Designing a minibinder against a Streptococcus DUF551 protein

Our target is a DUF551 domain-containing protein from Streptococcus.

Target sequence: MKWNKLTKRTLTDEEKELYPNCDFMWDGNTPDIGERVLVFSYGEVEVDTWEDFGANGVGFENYDDEVIYWMSLPGSPVEELE

Starting binder: PLPSAAEIDAMSHDEQVAFVKAELQKIVNAIEDPEKRAQAQRRYDERSKNVGFRIAFKNGKVDEAGGSPEEQAAAKREVVRQQIEIGAKILLQ

This is the structural model for those sequences.
């Protein structure tokens, strides 16, 4: 288990055409579109979804910060009951 | 108190966005510690840029889910409530 660090970078010229309503992109290892993950943002751990907002960019549905960390959700605990 | 589903449904998109921004600005303004208030104001300034598209994105999901007009209105009210709740958490950290 390890946190993936995401920071903001400026858009490339190609990205400016794809995301005309966005002025940054997340730099680092990103989750897949639609993936629910643990997010560390503003000093708290929450669950959020990585989404494609079309012209508004790509990012977490609810939480933002200057720097965000994420990790995959843990597996089900049920297999460990035995 | 949060407006009813009927009251939210009567608002235009721009009115809903303005309502959410106003509620979050009130939260910032109520912070007594000047340094924490200044930090919250910076977070508000950044977050308020995106209230519009977040509401539109989430309302699009409500539209895609279908349901009765009453169910959709209740879900869109929940979108507004969530934007205020999540915004408040971010501003008060």
């Amino acid at each position: 288990m390890k946190w993936n660090k995401l920071t903001k970078r400026t858009l490339t010229d190609e990205e400016k055409e794809l995301y005309p309503n966005c002025d940054f992109m997340w730099d680092g290892n990103t989750p897949d579109i639609g993936e629910r993950v643990l997010v560390f943002s503003y000093g708290e751990v929450e669950v959020d979804t990585w989404e494609d907002f079309g012209a508004n960019g790509v990012g977490f549905e609810n939480y933002d910060d200057e720097v965000i960390y994420w990790m995959s959700l843990p597996g089900s605990p049920v297999e460990e009951l035995e | 108190p949060l407006p009813s589903a009927a009251e939210i449904d009567a608002m235009s998109h721009d009115e809903q966005v303005a309502f959410v921004k106003a509620e979050l600005q009130k939260i910032v303004n109520a912070i007594e510690d000047p340094e924490k208030r200044a930090q919250a104001q910076r977070r508000y300034d950044e977050r308020s840029k995106n209230v519009g598209f977040r509401i539109a994105f989430k309302n699009g999901k409500v539209d895609e889910a279908g349901g009765s007009p009453e169910e959709q209105a209740a879900a869109k009210r929940e979108v507004v409530r969530q934007q205020i709740e999540i915004g408040a958490k971010i501003l008060l950290q």

Every structure and outcome we discuss is computed, with effects judged at the predicted interface, and none is measured.

We begin with two swaps in the binder's third helix, Glu46 to Leu and Arg47 to His. Glu46 has no steady partner, while Arg47 forms a salt bridge with target Asp64 and a hydrogen bond to the Asn62 backbone. The result is a better predicted binder, and we carry both swaps forward. Leu46 packs against target Tyr42, Asp65 and Glu66, while His47 and binder Asn50 now hydrogen-bond to Asp64. Replacing an acid with a nonpolar side chain plausibly suits this acidic loop, though we cannot divide the credit.

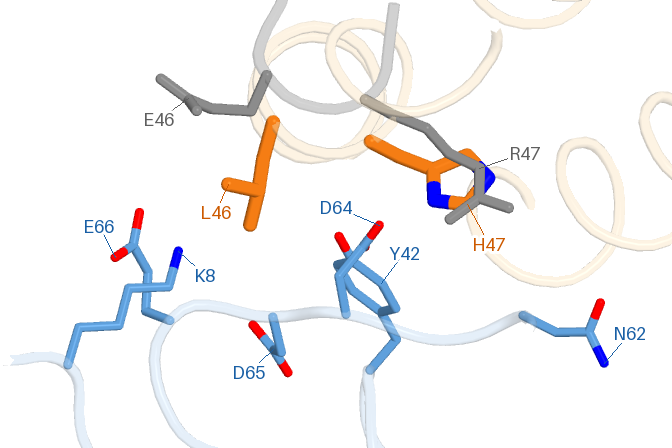
Glu46 to Leu and Arg47 to His near target Tyr42, Asp64, Asp65 and Glu66, with old side chains gray, new ones orange and target residues blue. Dashes in these pictures mark polar contacts in a single prediction; the text goes by what most predictions agree on, which may be fewer bonds.

Next we try Lys58 to Tyr. The binder's lysine lies against target Glu61, forms a salt bridge with it and hydrogen-bonds to Asn62. The swap is predicted to weaken binding, so lysine stays. Tyrosine packs and hydrogen-bonds with both residues, but being neutral, it probably cannot make up for the lost charge pairing.

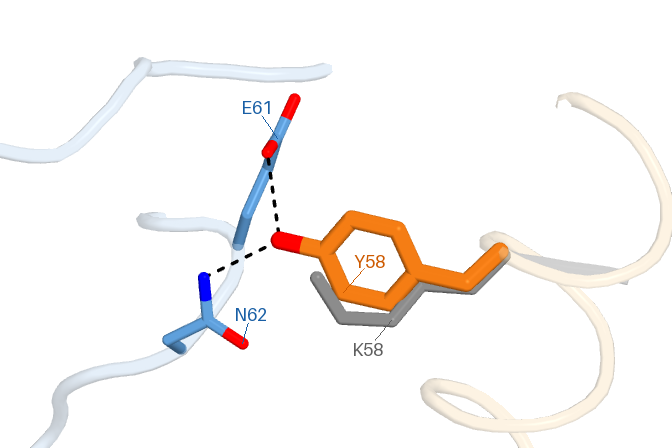
Lys58 to Tyr beside target Glu61 and Asn62.

Now take Leu46 to Val with Lys58 to Arg. The leucine rests on target Tyr42, Asp65 and Glu66, and the lysine engages Glu61 and Asn62. This variant is predicted to bind far more weakly, and we set it aside. Arginine keeps the salt bridge and hydrogen bond, though not the packing, while valine only grazes target Asp64. Valine may simply be too short, but either swap could contribute.

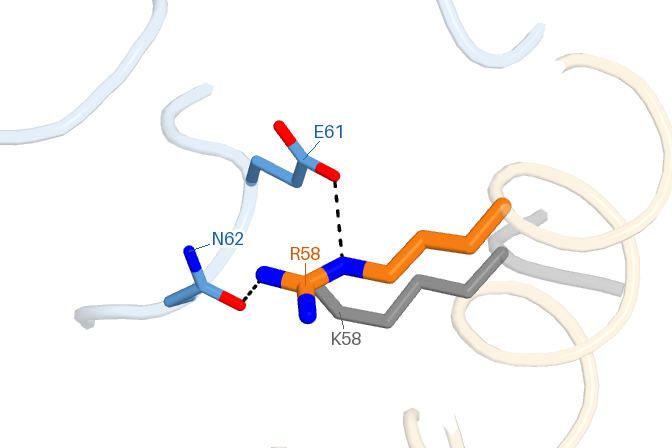
Lys58 to Arg beside target Glu61 and Asn62.

The next step pairs Arg54 to Leu with Gln83 to Met. Arg54 forms a salt bridge with target Asp64, packs on Glu61 and Asn62, and hydrogen-bonds to the backbone of Phe60, Glu61 and Tyr63. Gln83, in the binder's fourth helix, just brushes target Asn62. Together the swaps are expected to hurt badly, and neither is kept. Leucine packs on target Phe53 and Glu61, methionine finds no steady partner, and binder His47 lets go of Asp64. A likely cause is that leucine can make none of the arginine's polar bonds.

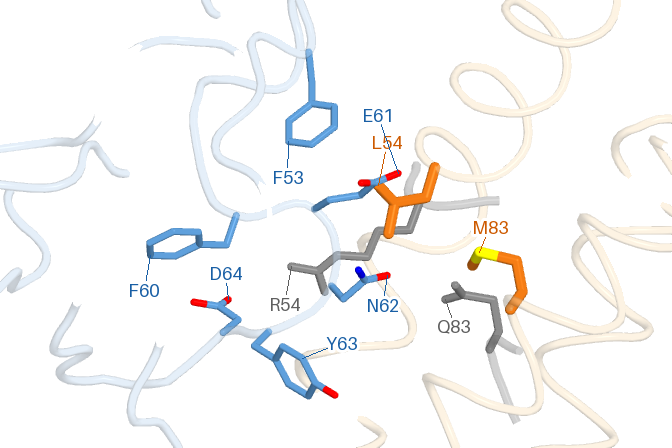
Arg54 to Leu and Gln83 to Met, with target Phe53 and Phe60 through Asp64.

Then come Phe53 to Lys and Val62 to Ile. The binder's Phe53 packs on the target's own Phe53 and on Asn56, while Val62 has no steady target contact. The pair is predicted to improve binding, and both join the best design so far. Lys53 lies against Asn56, and Ile62 stays clear of the target. Elsewhere, binder His47 picks up target Tyr42 and Lys89 hydrogen-bonds to Tyr63, although Arg54 loses its backbone bonds. Extra positive charge may suit this acidic target, but the contacts do not clearly explain the gain.

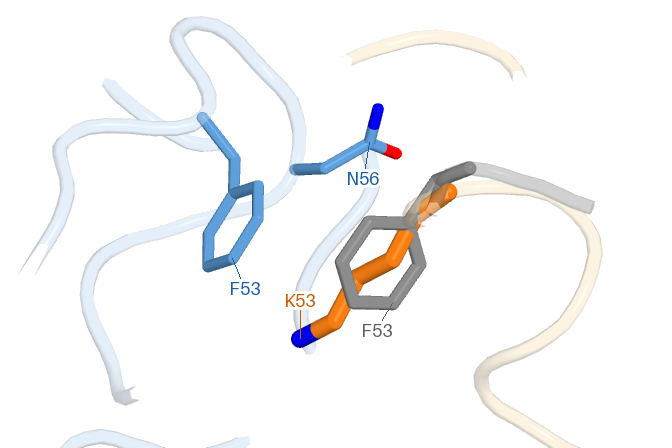
Phe53 to Lys in the binder, beside target Phe53 and Asn56.

In the fourth helix we try Ile90 to Arg, replacing a side chain that packs against target Tyr42 and Tyr63. This is a much poorer predicted binder, so isoleucine remains. The variant has no reliable placement on the target, leaving no new contacts to read. Presumably a long, charged side chain is a bad match for these two aromatic rings.

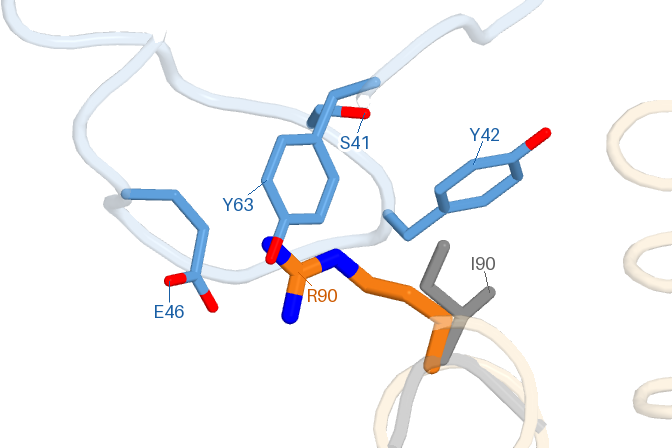
Ile90 to Arg, with the variant overlaid on the earlier design's pose, near target Tyr42, Glu46 and Tyr63.

Back in the third helix, the swap is Arg54 to Asn. At this point the arginine packs on target Glu61 and Asn62 and pairs with Asp64. The change is predicted to impair binding and is dropped. Asparagine only skims Glu61 and Asn62 and no longer bonds to Asp64. Being polar is apparently not enough without the length to cross the gap.

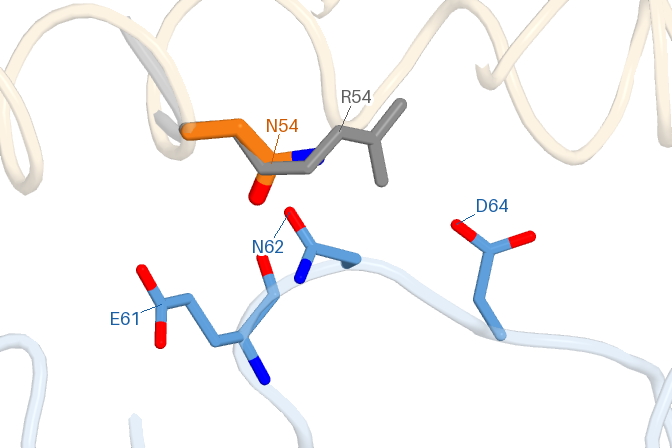
Arg54 to Asn near target Glu61, Asn62 and Asp64.

Consider Leu46 to Glu together with Phe57 to Tyr. Leu46 sits on target Tyr42, Asp65 and Glu66, and Phe57 on target Glu51, Phe53 and Glu61. We keep neither swap, as the pair is predicted to weaken binding greatly. Tyrosine preserves the ring's packing and adds a hydrogen bond to Glu51. Glutamate gains a salt bridge to target Lys8, but leaves Tyr42 and puts its negative charge close to Glu66. That repulsion is a plausible cause, though not an isolated one.

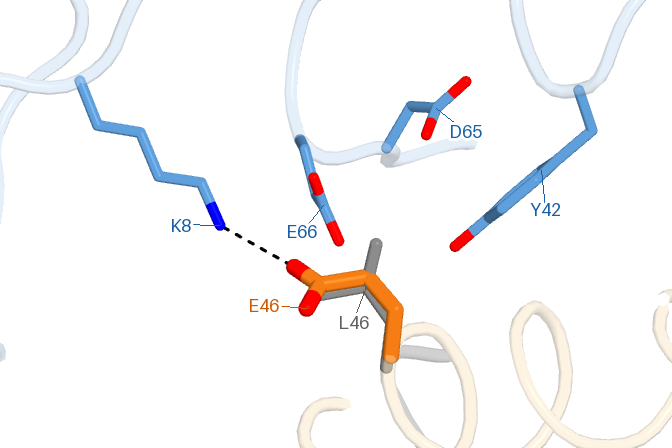
Leu46 to Glu among target Lys8, Tyr42, Asp65 and Glu66.

We revisit Lys58 to Tyr, now in the design carrying Lys53 and Ile62. The lysine still holds target Glu61 and Asn62. Here the swap is expected to hurt a great deal, and again we discard it. Tyrosine contacts both residues as before, without a salt bridge, but this time binder His47 also loses target Tyr42 and Asp64. That wider disturbance may be why the penalty is larger.

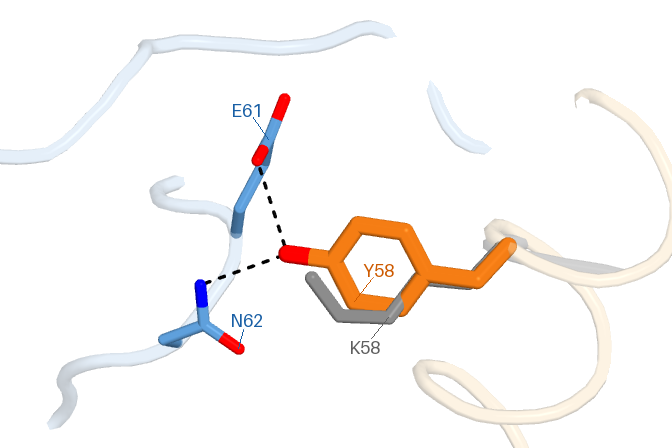
Lys58 to Tyr with target Glu61 and Asn62.

Another step combines Asn50 to Arg with Gln82 to Asn. Asn50 hydrogen-bonds to target Asp64, and Gln82 makes only glancing contact with Asn62. Out comes a far poorer predicted binder, which we leave behind. Asn82 remains marginal. Arg50 brushes target Phe24, Trp26, Phe53, Gly59 and Asp64 without settling on any, and binder His47 loses Tyr42 and Asp64. Arginine may be too long here, even with an acid nearby.

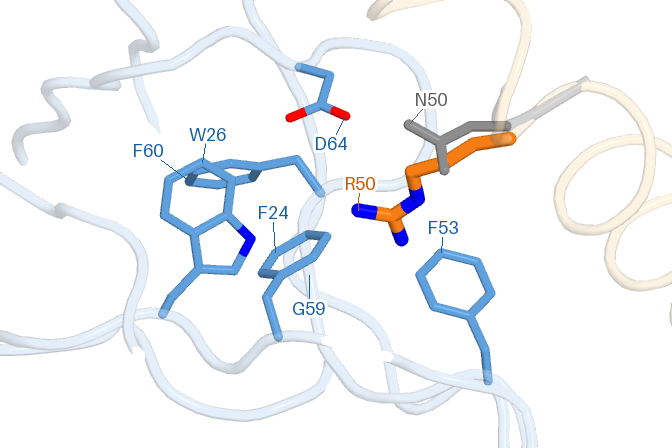
Asn50 to Arg near target Phe24, Trp26, Phe53, Gly59 and Asp64.

What about Lys58 to Glu? This reverses the charge of the binder residue that pairs with target Glu61 and hydrogen-bonds to Asn62. The swap is predicted to impair binding severely, so we hold on to lysine. Both bonds vanish, glutamate sits close to Glu61, and binder His47 again loses its contacts. Most likely, attraction has turned into repulsion.

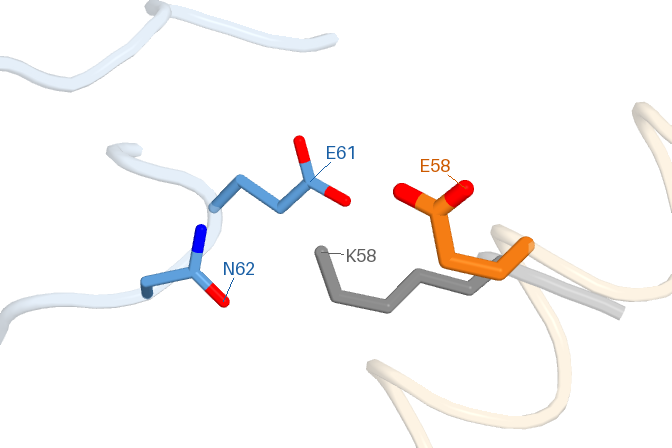
Lys58 to Glu facing target Glu61 and Asn62.

Now we make the swap Arg54 to Tyr, where the arginine packs on target Glu61 and Asn62 and forms its salt bridge with Asp64. This design is predicted to bind more tightly and becomes the best design so far. Tyrosine keeps that packing, adds target Phe53 and hydrogen-bonds to Asp64. The gain comes despite some losses, including the salt bridge between binder Lys58 and target Glu61. Tyrosine seems to combine a broad packing surface with a polar tip that reaches Asp64, which neither leucine nor asparagine offered.

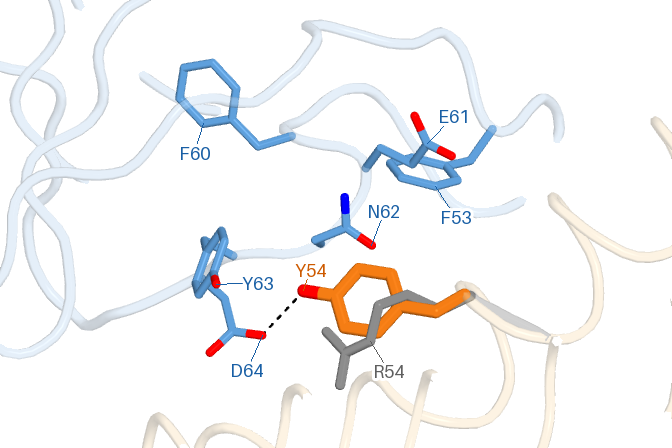
Arg54 to Tyr, with target Phe53 and Phe60 through Asp64.

We turn to Gln83 to Glu with Ile90 to Met. Gln83 lightly touches target Asn62, and Ile90 rests on Tyr42 and Tyr63. Binding is predicted to weaken sharply, so both swaps are rejected. The new side chains meet the same partners as the old, although binder Tyr54 slips off target Asn62 and Gln93 loses a hydrogen bond to the Tyr42 backbone. These shifts hardly explain so large a drop. The added negative charge or methionine's flexibility could be involved.

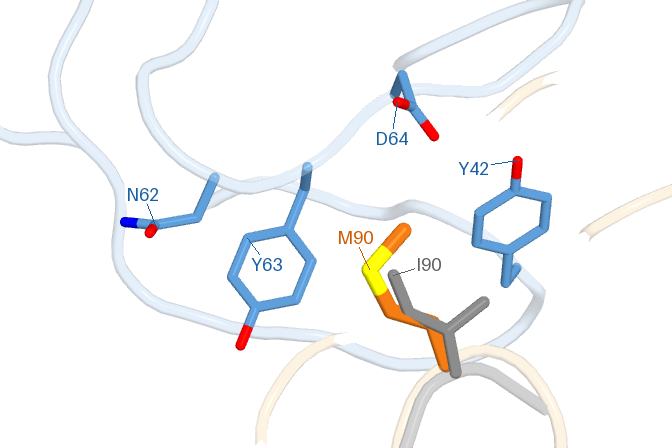
Ile90 to Met near target Tyr42 and Tyr63.

At the binder's C-terminus we try Gln93 to His. The glutamine hydrogen-bonds to the backbone of target Tyr42 and packs on Glu44. Predicted binding is essentially unchanged, and glutamine stays. Histidine packs on Gly43 and Glu44, hydrogen-bonding to Glu44 and the Gly43 backbone. This looks like an even trade of polar contacts.

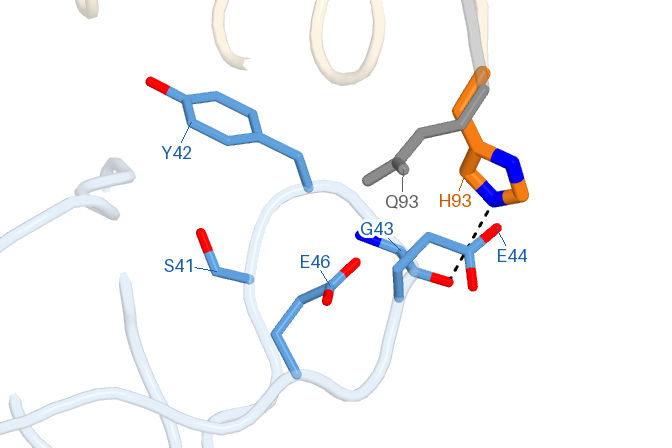
Gln93 to His beside target Tyr42, Gly43 and Glu44.

Next are Arg43 to Val and Lys53 to Phe. Arg43 lies against target Tyr42 and hydrogen-bonds to its backbone, while Lys53 by now touches both target Phe53 and Asn56. The combination is expected to hurt considerably and is not kept. Its position on the target is too uncertain to assign contacts. Since earlier designs bound in the models with phenylalanine at 53, suspicion falls on losing Arg43, though that swap is never tested alone.

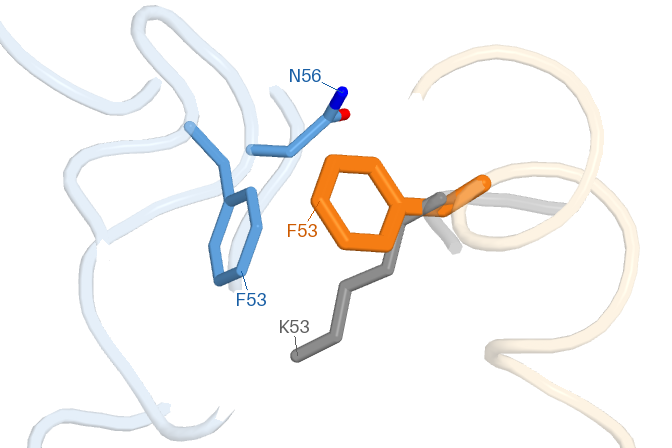
Lys53 to Phe in the binder, with target Phe53 and Asn56.

We also try Leu46 to Phe with Tyr54 to Lys. Leu46 packs on target Tyr42, Asp65 and Glu66, while Tyr54 covers Phe53, Glu61 and Asn62 and hydrogen-bonds to Asp64. The variant is predicted to bind much more weakly, so both residues stay as they were. Phenylalanine spreads over target Lys8, Phe24 and Asp64 through Glu66, but leaves Tyr42. Lysine bonds to the backbone of Phe60, Glu61 and Tyr63, but gives up target Phe53 and Asp64. Either loss might outweigh the new contacts.

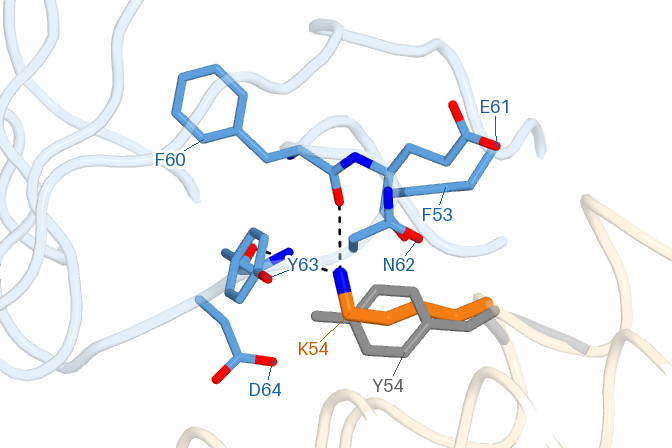
Tyr54 to Lys, with target Phe53 and Phe60 through Asp64.

The best design overall carries Leu46, His47, Lys53, Tyr54 and Ile62, and is a far better predicted binder than the start.

Final binder: PLPSAAEIDAMSHDEQVAFVKAELQKIVNAIEDPEKRAQAQRRYDLHSKNVGKYIAFKNGKIDEAGGSPEEQAAAKREVVRQQIEIGAKILLQ

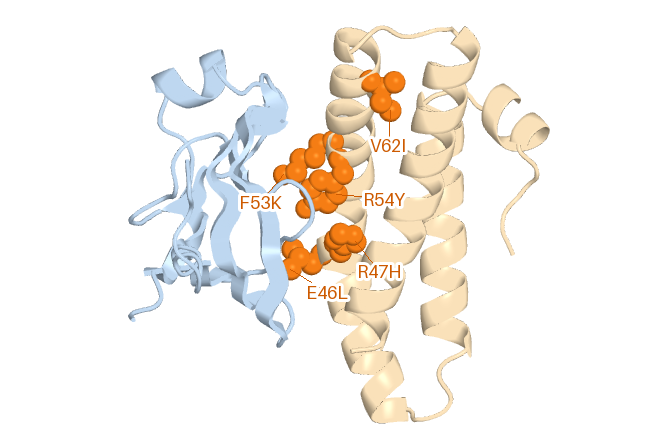
The whole final complex, with the target pale blue, the binder pale orange and side chains that differ from the start as orange spheres.

So what does this target want? The predictions favor a binder whose third helix engages the acidic loop from target Glu61 to Glu66. That means a nonpolar side chain of leucine's size at binder position 46, compact hydrogen bonders at 47 and 50 for target Asp64, and at 54 a tyrosine that both packs and reaches Asp64. They favor lysine at 58, facing target Glu61 and Asn62, and at 53, though Lys53 arrives together with Ile62.

Around this core, the modelled interface rests on binder Phe57 against target Phe53, Arg43 against Tyr42, Ile86 against Asn62 and Tyr63, and Ile90 against both tyrosines. Binder Lys89 pairs with target Glu46, and position 93 accepts glutamine or histidine. The predictions argue against acids facing the acidic loop, short side chains at 46 or 54, tyrosine at 58 and arginine at 90, and probably at 50 too. Even on so acidic a target, they favor positive charge only where the side chain also fits.